Engineer: The target is a putative bacterial transcriptional regulator, or possibly one domain of it, and the binder is an 89-residue minibinder.

Target sequence: MPLFNSLKVYRAKLGINQAELGKRVGVSRQTISLIERGDYSPSVTLALKLAAVCAVNVEDIFYYQEDD

Starting binder: SLSAEDLRYIGIYATRATRSILRSARRLRTRRALRLGRRARRLLRFLKRNPHLSNKTKVHYYVKADDHIDDAEDILEKAEKAEEAAGLN

Modelled complex:
Amino acid sequence: MPLFNSLKVYRAKLGINQAELGKRVGVSRQTISLIERGDYSPSVTLALKLAAVCAVNVEDIFYYQEDD
Amino acid sequence: SLSAEDLRYIGIYATRATRSILRSARRLRTRRALRLGRRARRLLRFLKRNPHLSNKTKVHYYVKADDHIDDAEDILEKAEKAEEAAGLN
Repeated sequence: MPLFNSLKVYRAKLGINQAELGKRVGVSRQTISLIERGDYSPSVTLALKLAAVCAVNVEDIFYYQEDD
Repeated sequence: SLSAEDLRYIGIYATRATRSILRSARRLRTRRALRLGRRARRLLRFLKRNPHLSNKTKVHYYVKADDHIDDAEDILEKAEKAEEAAGLN
């Protein structure tokens, strides 16, 4: 099941690139890139750190779309 | 949901980032990064010329521009590492 995300949008709102976001949450730029593409699902801990840095709730960034 | 203020911040970021990657692409002589930066700039100019687009459409275009920015930054990061490894700085 793919985990959808809006991380790129919230990161751009903060005015920072992938490398800077990675630095703030303790991962590489490449990890941020994989997350934004949907190619890597972050751990719960990393998802919460990303939400905290972006000053939003984790469900604003990461969500599933379920079949009805 | 994203407000008009949120879109203003996103636009400021995209413009700044595009200018930065164009500068770096010229310094590192990376033609692919230069092309990507120019594509991002064209999308941003289109948005500037079409202020009446819906917020949803504006976000779509900003995401497209940021995809080019991120791809260019990946190329520039690799080019910077190659320059460092070769001792050319």

What is the site like?

Analyst: It spans helices and loops of the target, with positive charges at Lys8, Arg11, Lys13 and Arg29 and nonpolar surface at Val9 and Ala12. All structures and binding changes here come from computational prediction, not laboratory measurement. Each variant makes substitutions in the parent, meaning the best binder so far.

Engineer: In binder helix 1, Ile10 rests against target Ala12 and Lys13; in helix 3, Asp67 forms a salt bridge with target Lys8. Does I10M with D67E gain or lose affinity?

Analyst: It loses heavily in the prediction, so the parent stays. No reliable binding pose emerges. Both side chains reach farther and may fit poorly, but their effects can't be separated.

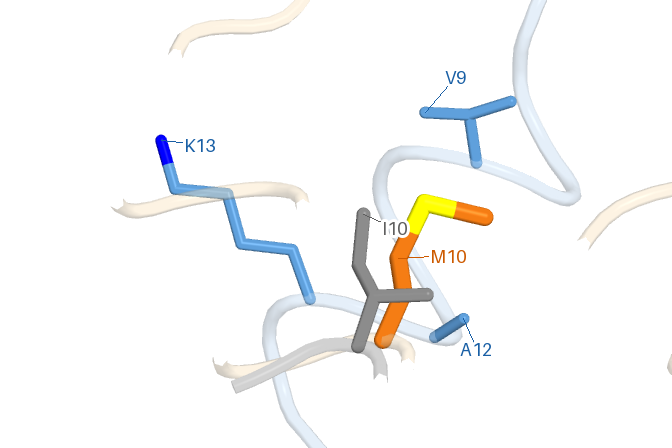
I10M is overlaid on the parent's pose, with the old side chain gray, the new one orange, and target Val9, Ala12 and Lys13 blue. Here and below, any dashes link polar atoms that lie close in one sampled model; the text counts only contacts that most of the models share.

Engineer: Binder Tyr13, in helix 1, hydrogen-bonds to target Arg11 and the Ile16 backbone and touches Ala12, Gly15 and Ile16. Binder Asp67 pairs with target Lys8, while Asp71 has no steady partner. Is Y13R with D67H and D71S worth synthesizing for tighter binding?

Analyst: No, predicted binding is far worse. The binder can't be placed confidently, perhaps because it loses two acids and gains an arginine facing a positive site.

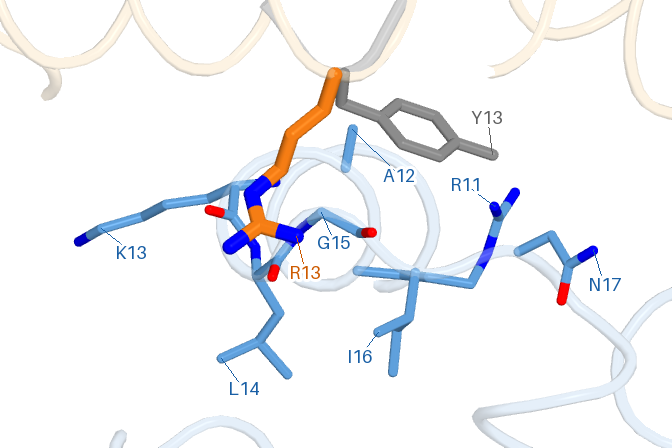
Y13R is overlaid on the parent's pose beside target Arg11, Ala12, Gly15 and Ile16.

Engineer: Binder Leu2, in a loop, touches target Val9, and Tyr9 in helix 1 grazes target Ala12 and Lys13. True or false: L2F with Y9L changes binding very little.

Analyst: False; predicted binding improves greatly, and this becomes the parent. Phe2 covers target Val9 and Tyr10, Leu9 settles against target Lys13, and binder Val59 now meets Val9. Broader nonpolar packing probably helps, though neither substitution can take sole credit.

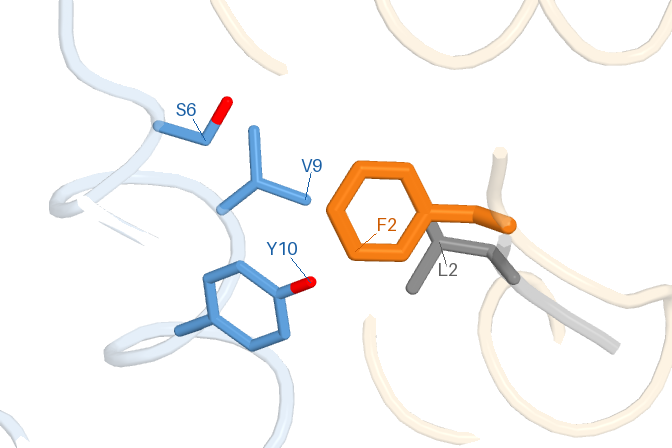
L2F is shown with target Ser6, Val9 and Tyr10.

Engineer: Binder Ile10 contacts target Ala12 and Lys13, and Glu73 in helix 3 lies against target Asn17. What do I10V and E73Y do to affinity?

Analyst: They reduce predicted affinity sharply, leaving no dependable pose. A bulky ring may fit badly near Asn17, but this pair doesn't isolate that.

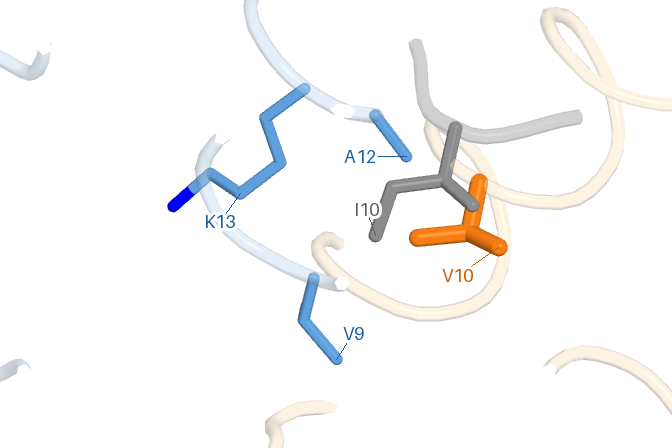
I10V is shown with target Val9, Ala12 and Lys13.

Engineer: Binder Leu9 touches target Lys13, while Tyr13 hydrogen-bonds to target Arg11 and lines the adjoining loop. Does L9F with Y13F gain or lose affinity?

Analyst: It is predicted to lose a great deal, and its placement is uncertain. Removing the tyrosine hydroxyl or restoring a ring at binder position 9 could be responsible.

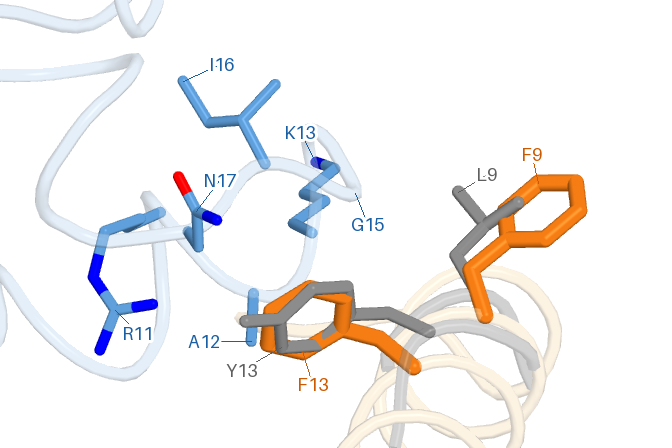
Y13F and L9F appear with target Arg11, Ala12, Lys13 and Ile16.

Engineer: Binder Ile10 sits on target Ala12 and Lys13, and Lys56 in helix 3 touches target Asp68. Is I10V with K56R worth synthesizing?

Analyst: Probably not; predicted binding looks unchanged, so the parent stays. Val10 keeps both contacts, suggesting that a smaller branched residue suffices. Binder Phe2 gains target Ser6, while binder Arg56 and Val59 lose their partners.

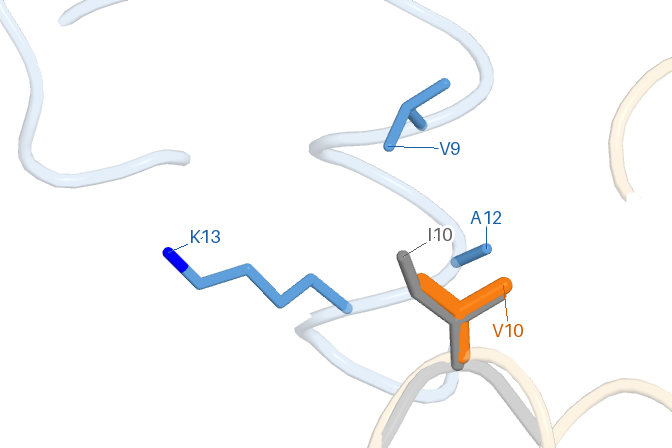
I10V appears beside target Val9, Ala12 and Lys13.

Engineer: Binder Asp74, in helix 3, forms a salt bridge with target Arg29; binder Arg26 and Ala72 make no steady contact. True or false: R26K, A72V and D74E together change binding very little.

Analyst: False; predicted binding deteriorates. Glu74 keeps the bridge and the other two stay off the target, so the contacts don't explain the loss.

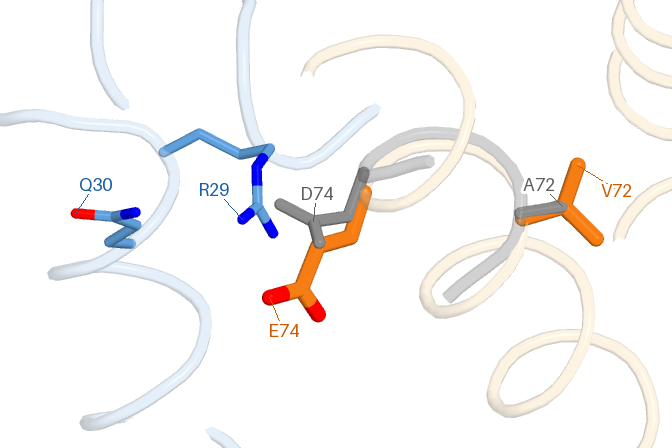
D74E and A72V are shown with target Arg29 and Gln30.

Engineer: With binder Ile10 against target Ala12 and Lys13, and Asp74 paired with target Arg29, what do I10Y and D74H do to affinity?

Analyst: They lower computed affinity severely, and no convincing complex forms. Tyrosine may crowd the target helix, while histidine gives up the negative charge facing Arg29.

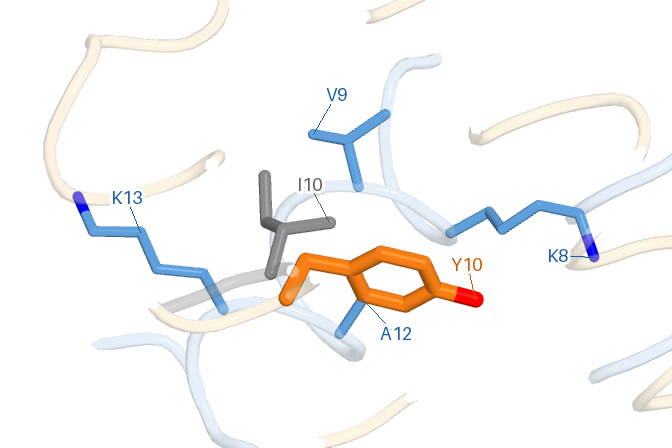
I10Y is overlaid on the parent's pose near target Lys8, Val9, Ala12 and Lys13.

Engineer: Binder Phe2 covers target Val9 and Tyr10, and Val63 in helix 3 touches target Lys8. Does F2Y with V63I gain or lose affinity?

Analyst: It loses predicted affinity. Ile63 adds target Val9, but Tyr2 loses target Tyr10, and binder Val59 and Glu73 lose their packing. The added hydroxyl may suit this patch poorly, or isoleucine may shift the fit.

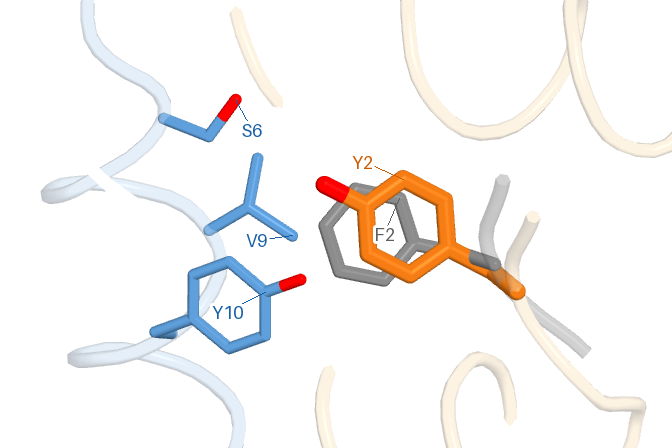
F2Y is shown with target Ser6, Val9 and Tyr10.

Engineer: F2W and I10V replace the ring on target Val9 and Tyr10 and the isoleucine on target Ala12 and Lys13. Is that variant worth synthesizing?

Analyst: No, it is expected to bind far worse and has no trustworthy pose. Since I10V is tolerated alongside K56R, the oversized tryptophan is the likelier cause.

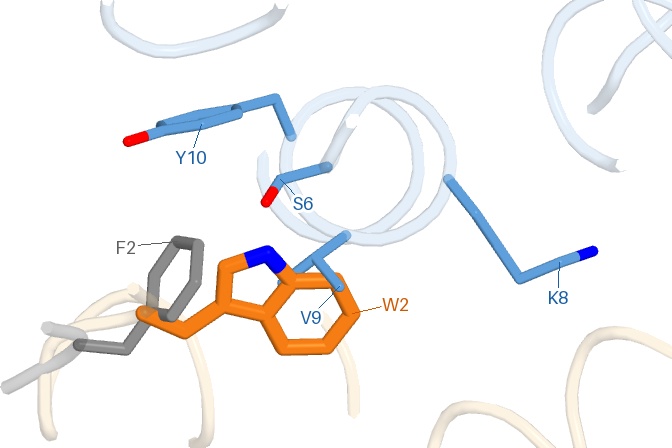
F2W is overlaid on the parent's pose near target Ser6, Val9 and Tyr10.

Engineer: Binder Asp66, in helix 3, bridges target Lys8 and Arg11 but lies near the target's like-charged Glu36. Binder Lys56 and Asp74 meet target Asp68 and Arg29, respectively. True or false: K56R, D66Q and D74A change binding very little.

Analyst: False; modelled binding weakens. Gln66 rests on target Lys8 and Ala12, Arg56 disengages, and Ala74 only brushes Arg29. Binder Tyr13 also shifts, losing its bond to Arg11. Giving up salt bridges at two positions may be too costly.

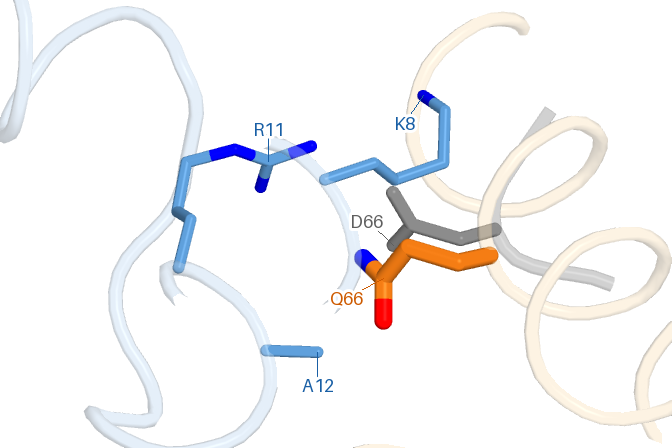
D66Q is shown with target Lys8, Arg11 and Ala12.

Engineer: Tyr62 and Glu83, in binder helix 3, have no steady target contact. What do Y62L and E83A do to affinity?

Analyst: They leave predicted affinity about the same, and the parent stays. Neither new residue engages the target, which probably explains it, although binder Val59 slips off target Val9.

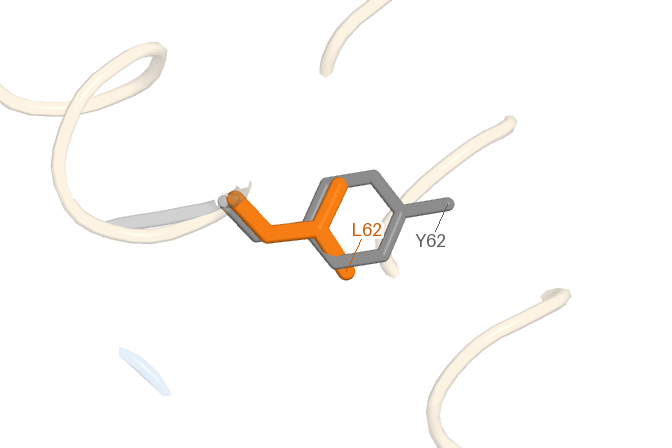
Y62L is shown with no target residue close enough to draw.

Engineer: Binder Leu9 leans on target Lys13, and Val59 in helix 3 on target Val9. Does L9Q with V59F gain or lose affinity?

Analyst: The predicted loss is large. Gln9 only skims target Ala12 and Lys13; Phe59 keeps Val9, but binder Val63 loses target Lys8. Polar glutamine may cover lysine's hydrocarbon stem less well, and the new ring may disturb nearby packing.

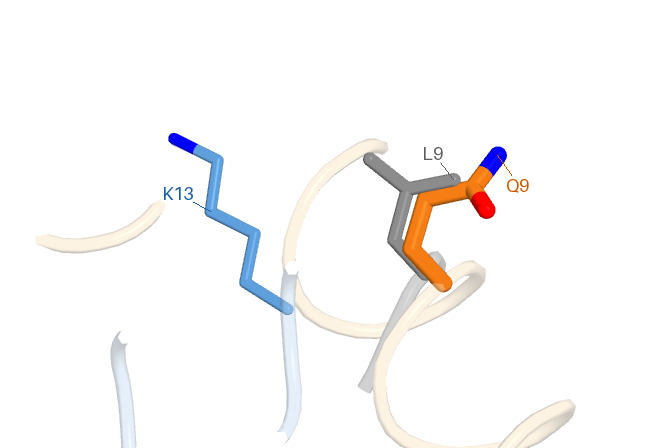
L9Q is shown with target Lys13.

Engineer: Binder Phe2 contacts target Val9 and Tyr10, Arg16 in helix 1 grazes target Gly15, and Glu77 in helix 3 pairs with target Arg29. Is F2I with R16Y and E77W worth synthesizing?

Analyst: No, computed binding is much worse, with no clear pose. Losing both an aromatic contact and a salt bridge is a plausible reason.

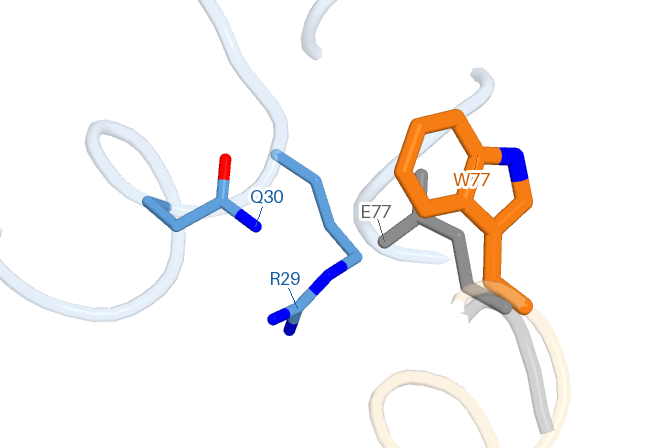
E77W is overlaid on the parent's pose beside target Arg29 and Gln30.

Engineer: F2I and D67Y replace the ring on target Val9 and Tyr10 and the acid paired with target Lys8. True or false: binding changes very little.

Analyst: False; predicted binding deteriorates badly, and the new contacts can't be assigned reliably. Again a ring and a charge pair go together, and either could matter.

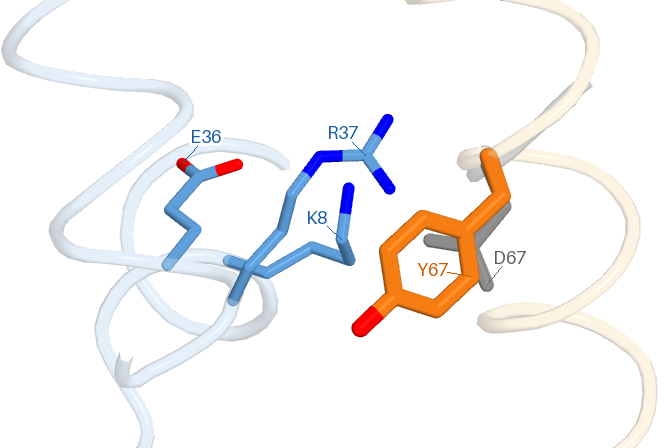
D67Y is shown with target Lys8, Glu36 and Arg37.

Engineer: Binder Ile10 touches target Ala12 and Lys13, Asp74 pairs with target Arg29, and Glu83 has no steady partner. What do I10V, D74E and E83A do to affinity?

Analyst: They raise predicted affinity, making this the parent. Val10 keeps its contacts, Glu74 only just reaches Arg29, binder Phe2 gains target Ser6, and binder Val59 loses target Val9. These contacts don't clearly explain the gain, and each substitution also occurs in variants that fail to improve.

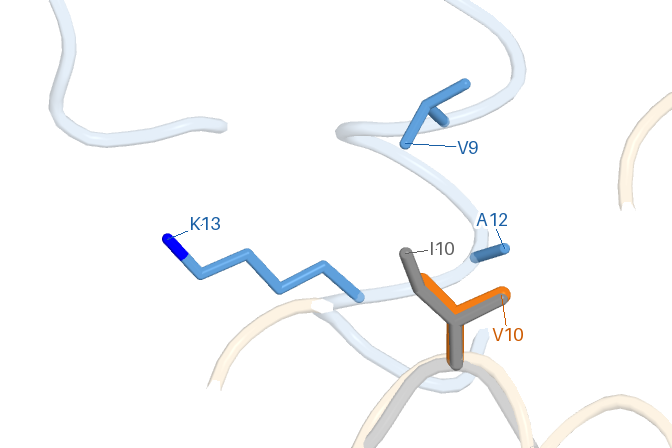
I10V is drawn against target Val9, Ala12 and Lys13.

Engineer: Binder Arg16 and Glu73 lightly touch target Gly15 and Asn17, respectively, and Asp67 pairs with target Lys8. Does R16A with D67S and E73Q gain or lose affinity?

Analyst: Predicted affinity drops steeply, and the pose is unresolved. Every variant replacing Asp67 fares badly, suggesting that its salt bridge matters, though none changes it alone.

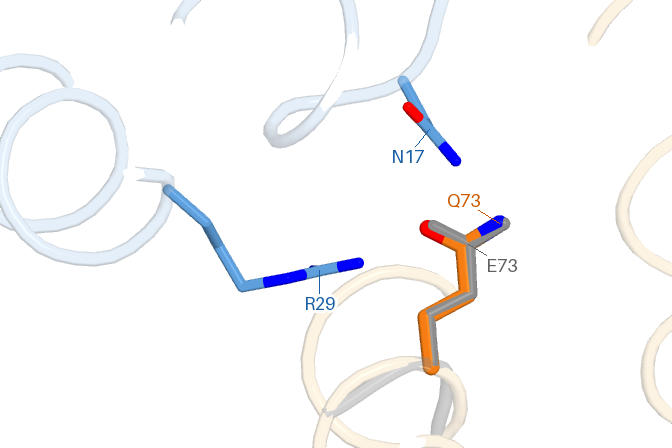
E73Q is overlaid on the parent's pose near target Asn17 and Arg29.

Engineer: In binder helix 1, Asp6 forms a salt bridge with target Lys13, Leu9 touches that lysine, and Tyr13 engages target Arg11, Ala12, Gly15 and Ile16. Is D6W with L9Y and Y13W worth synthesizing?

Analyst: No, expected binding is far weaker, without a credible pose. Three larger side chains may overcrowd this face, and a charge pair disappears too.

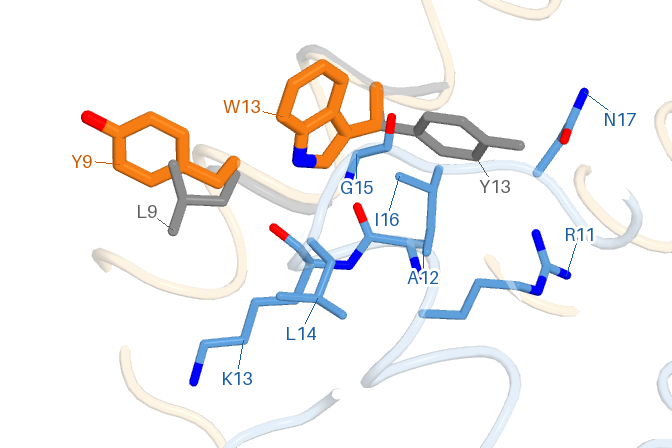
Y13W and L9Y are overlaid on the parent's pose along target Arg11 through Asn17.

Engineer: In binder helix 3, Thr57 has no steady contact, while Asp66 bridges target Lys8 and Arg11 near target Glu36. True or false: T57R with D66L changes binding very little.

Analyst: False; predicted binding improves, and both substitutions are kept. Leu66 lies against target Lys8 and Ala12, and binder Asp67 adds packing against Lys8, although binder Tyr13 loses its Arg11 bond and binder Val63 loses Lys8. Nonpolar contact and relief from Glu36 repulsion may outweigh the lost bridges. Arg57 makes no steady contact, but a contribution can't be excluded.

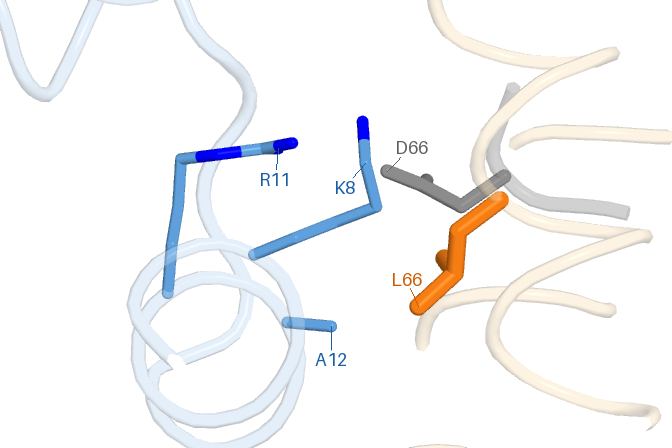
D66L is shown with target Lys8, Arg11 and Ala12.

Engineer: Which design ranks best overall?

Analyst: That variant, carrying L2F, Y9L, I10V, T57R, D66L, D74E and E83A. Its predicted binding is far better than the starting binder's, and its interface is modelled with confidence.

Final sequence: SFSAEDLRLVGIYATRATRSILRSARRLRTRRALRLGRRARRLLRFLKRNPHLSNKRKVHYYVKALDHIDDAEEILEKAEKAAEAAGLN

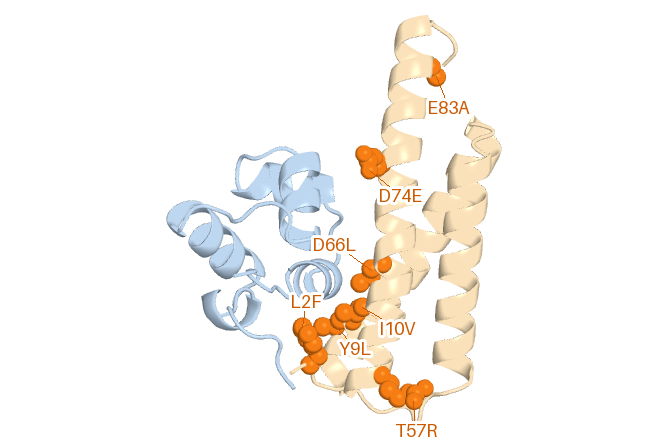
The final complex shows the target in pale blue and the binder in pale orange, with side chains that differ from the start as orange spheres.

Engineer: What does this target want from a binder?

Analyst: The predictions favor closely fitted nonpolar side chains flanked by acids. Binder Phe2 covers target Ser6, Val9 and Tyr10. Modest aliphatic residues, binder Leu9, Val10 and Leu66, fit around target Ala12, Lys8 and Lys13. Binder Tyr13 lies against target Ala12, Gly15 and Ile16, while binder Arg16 hydrogen-bonds to the Gly15 backbone. Among the binder's acids, Asp6 pairs with target Lys13, Asp67 with target Lys8, Asp70 with target Lys8 and Arg11, and Glu74 and Glu77 with target Arg29.

The predictions disfavor variants that replace binder Phe2 or Tyr13, put rings at positions 9 or 10, or remove the acids at 6, 67, 74 or 77. Binder position 66, near the target's Glu36, appears to be a place where leucine can usefully replace an acid. Because every variant combines substitutions, these preferences for individual positions remain inferences.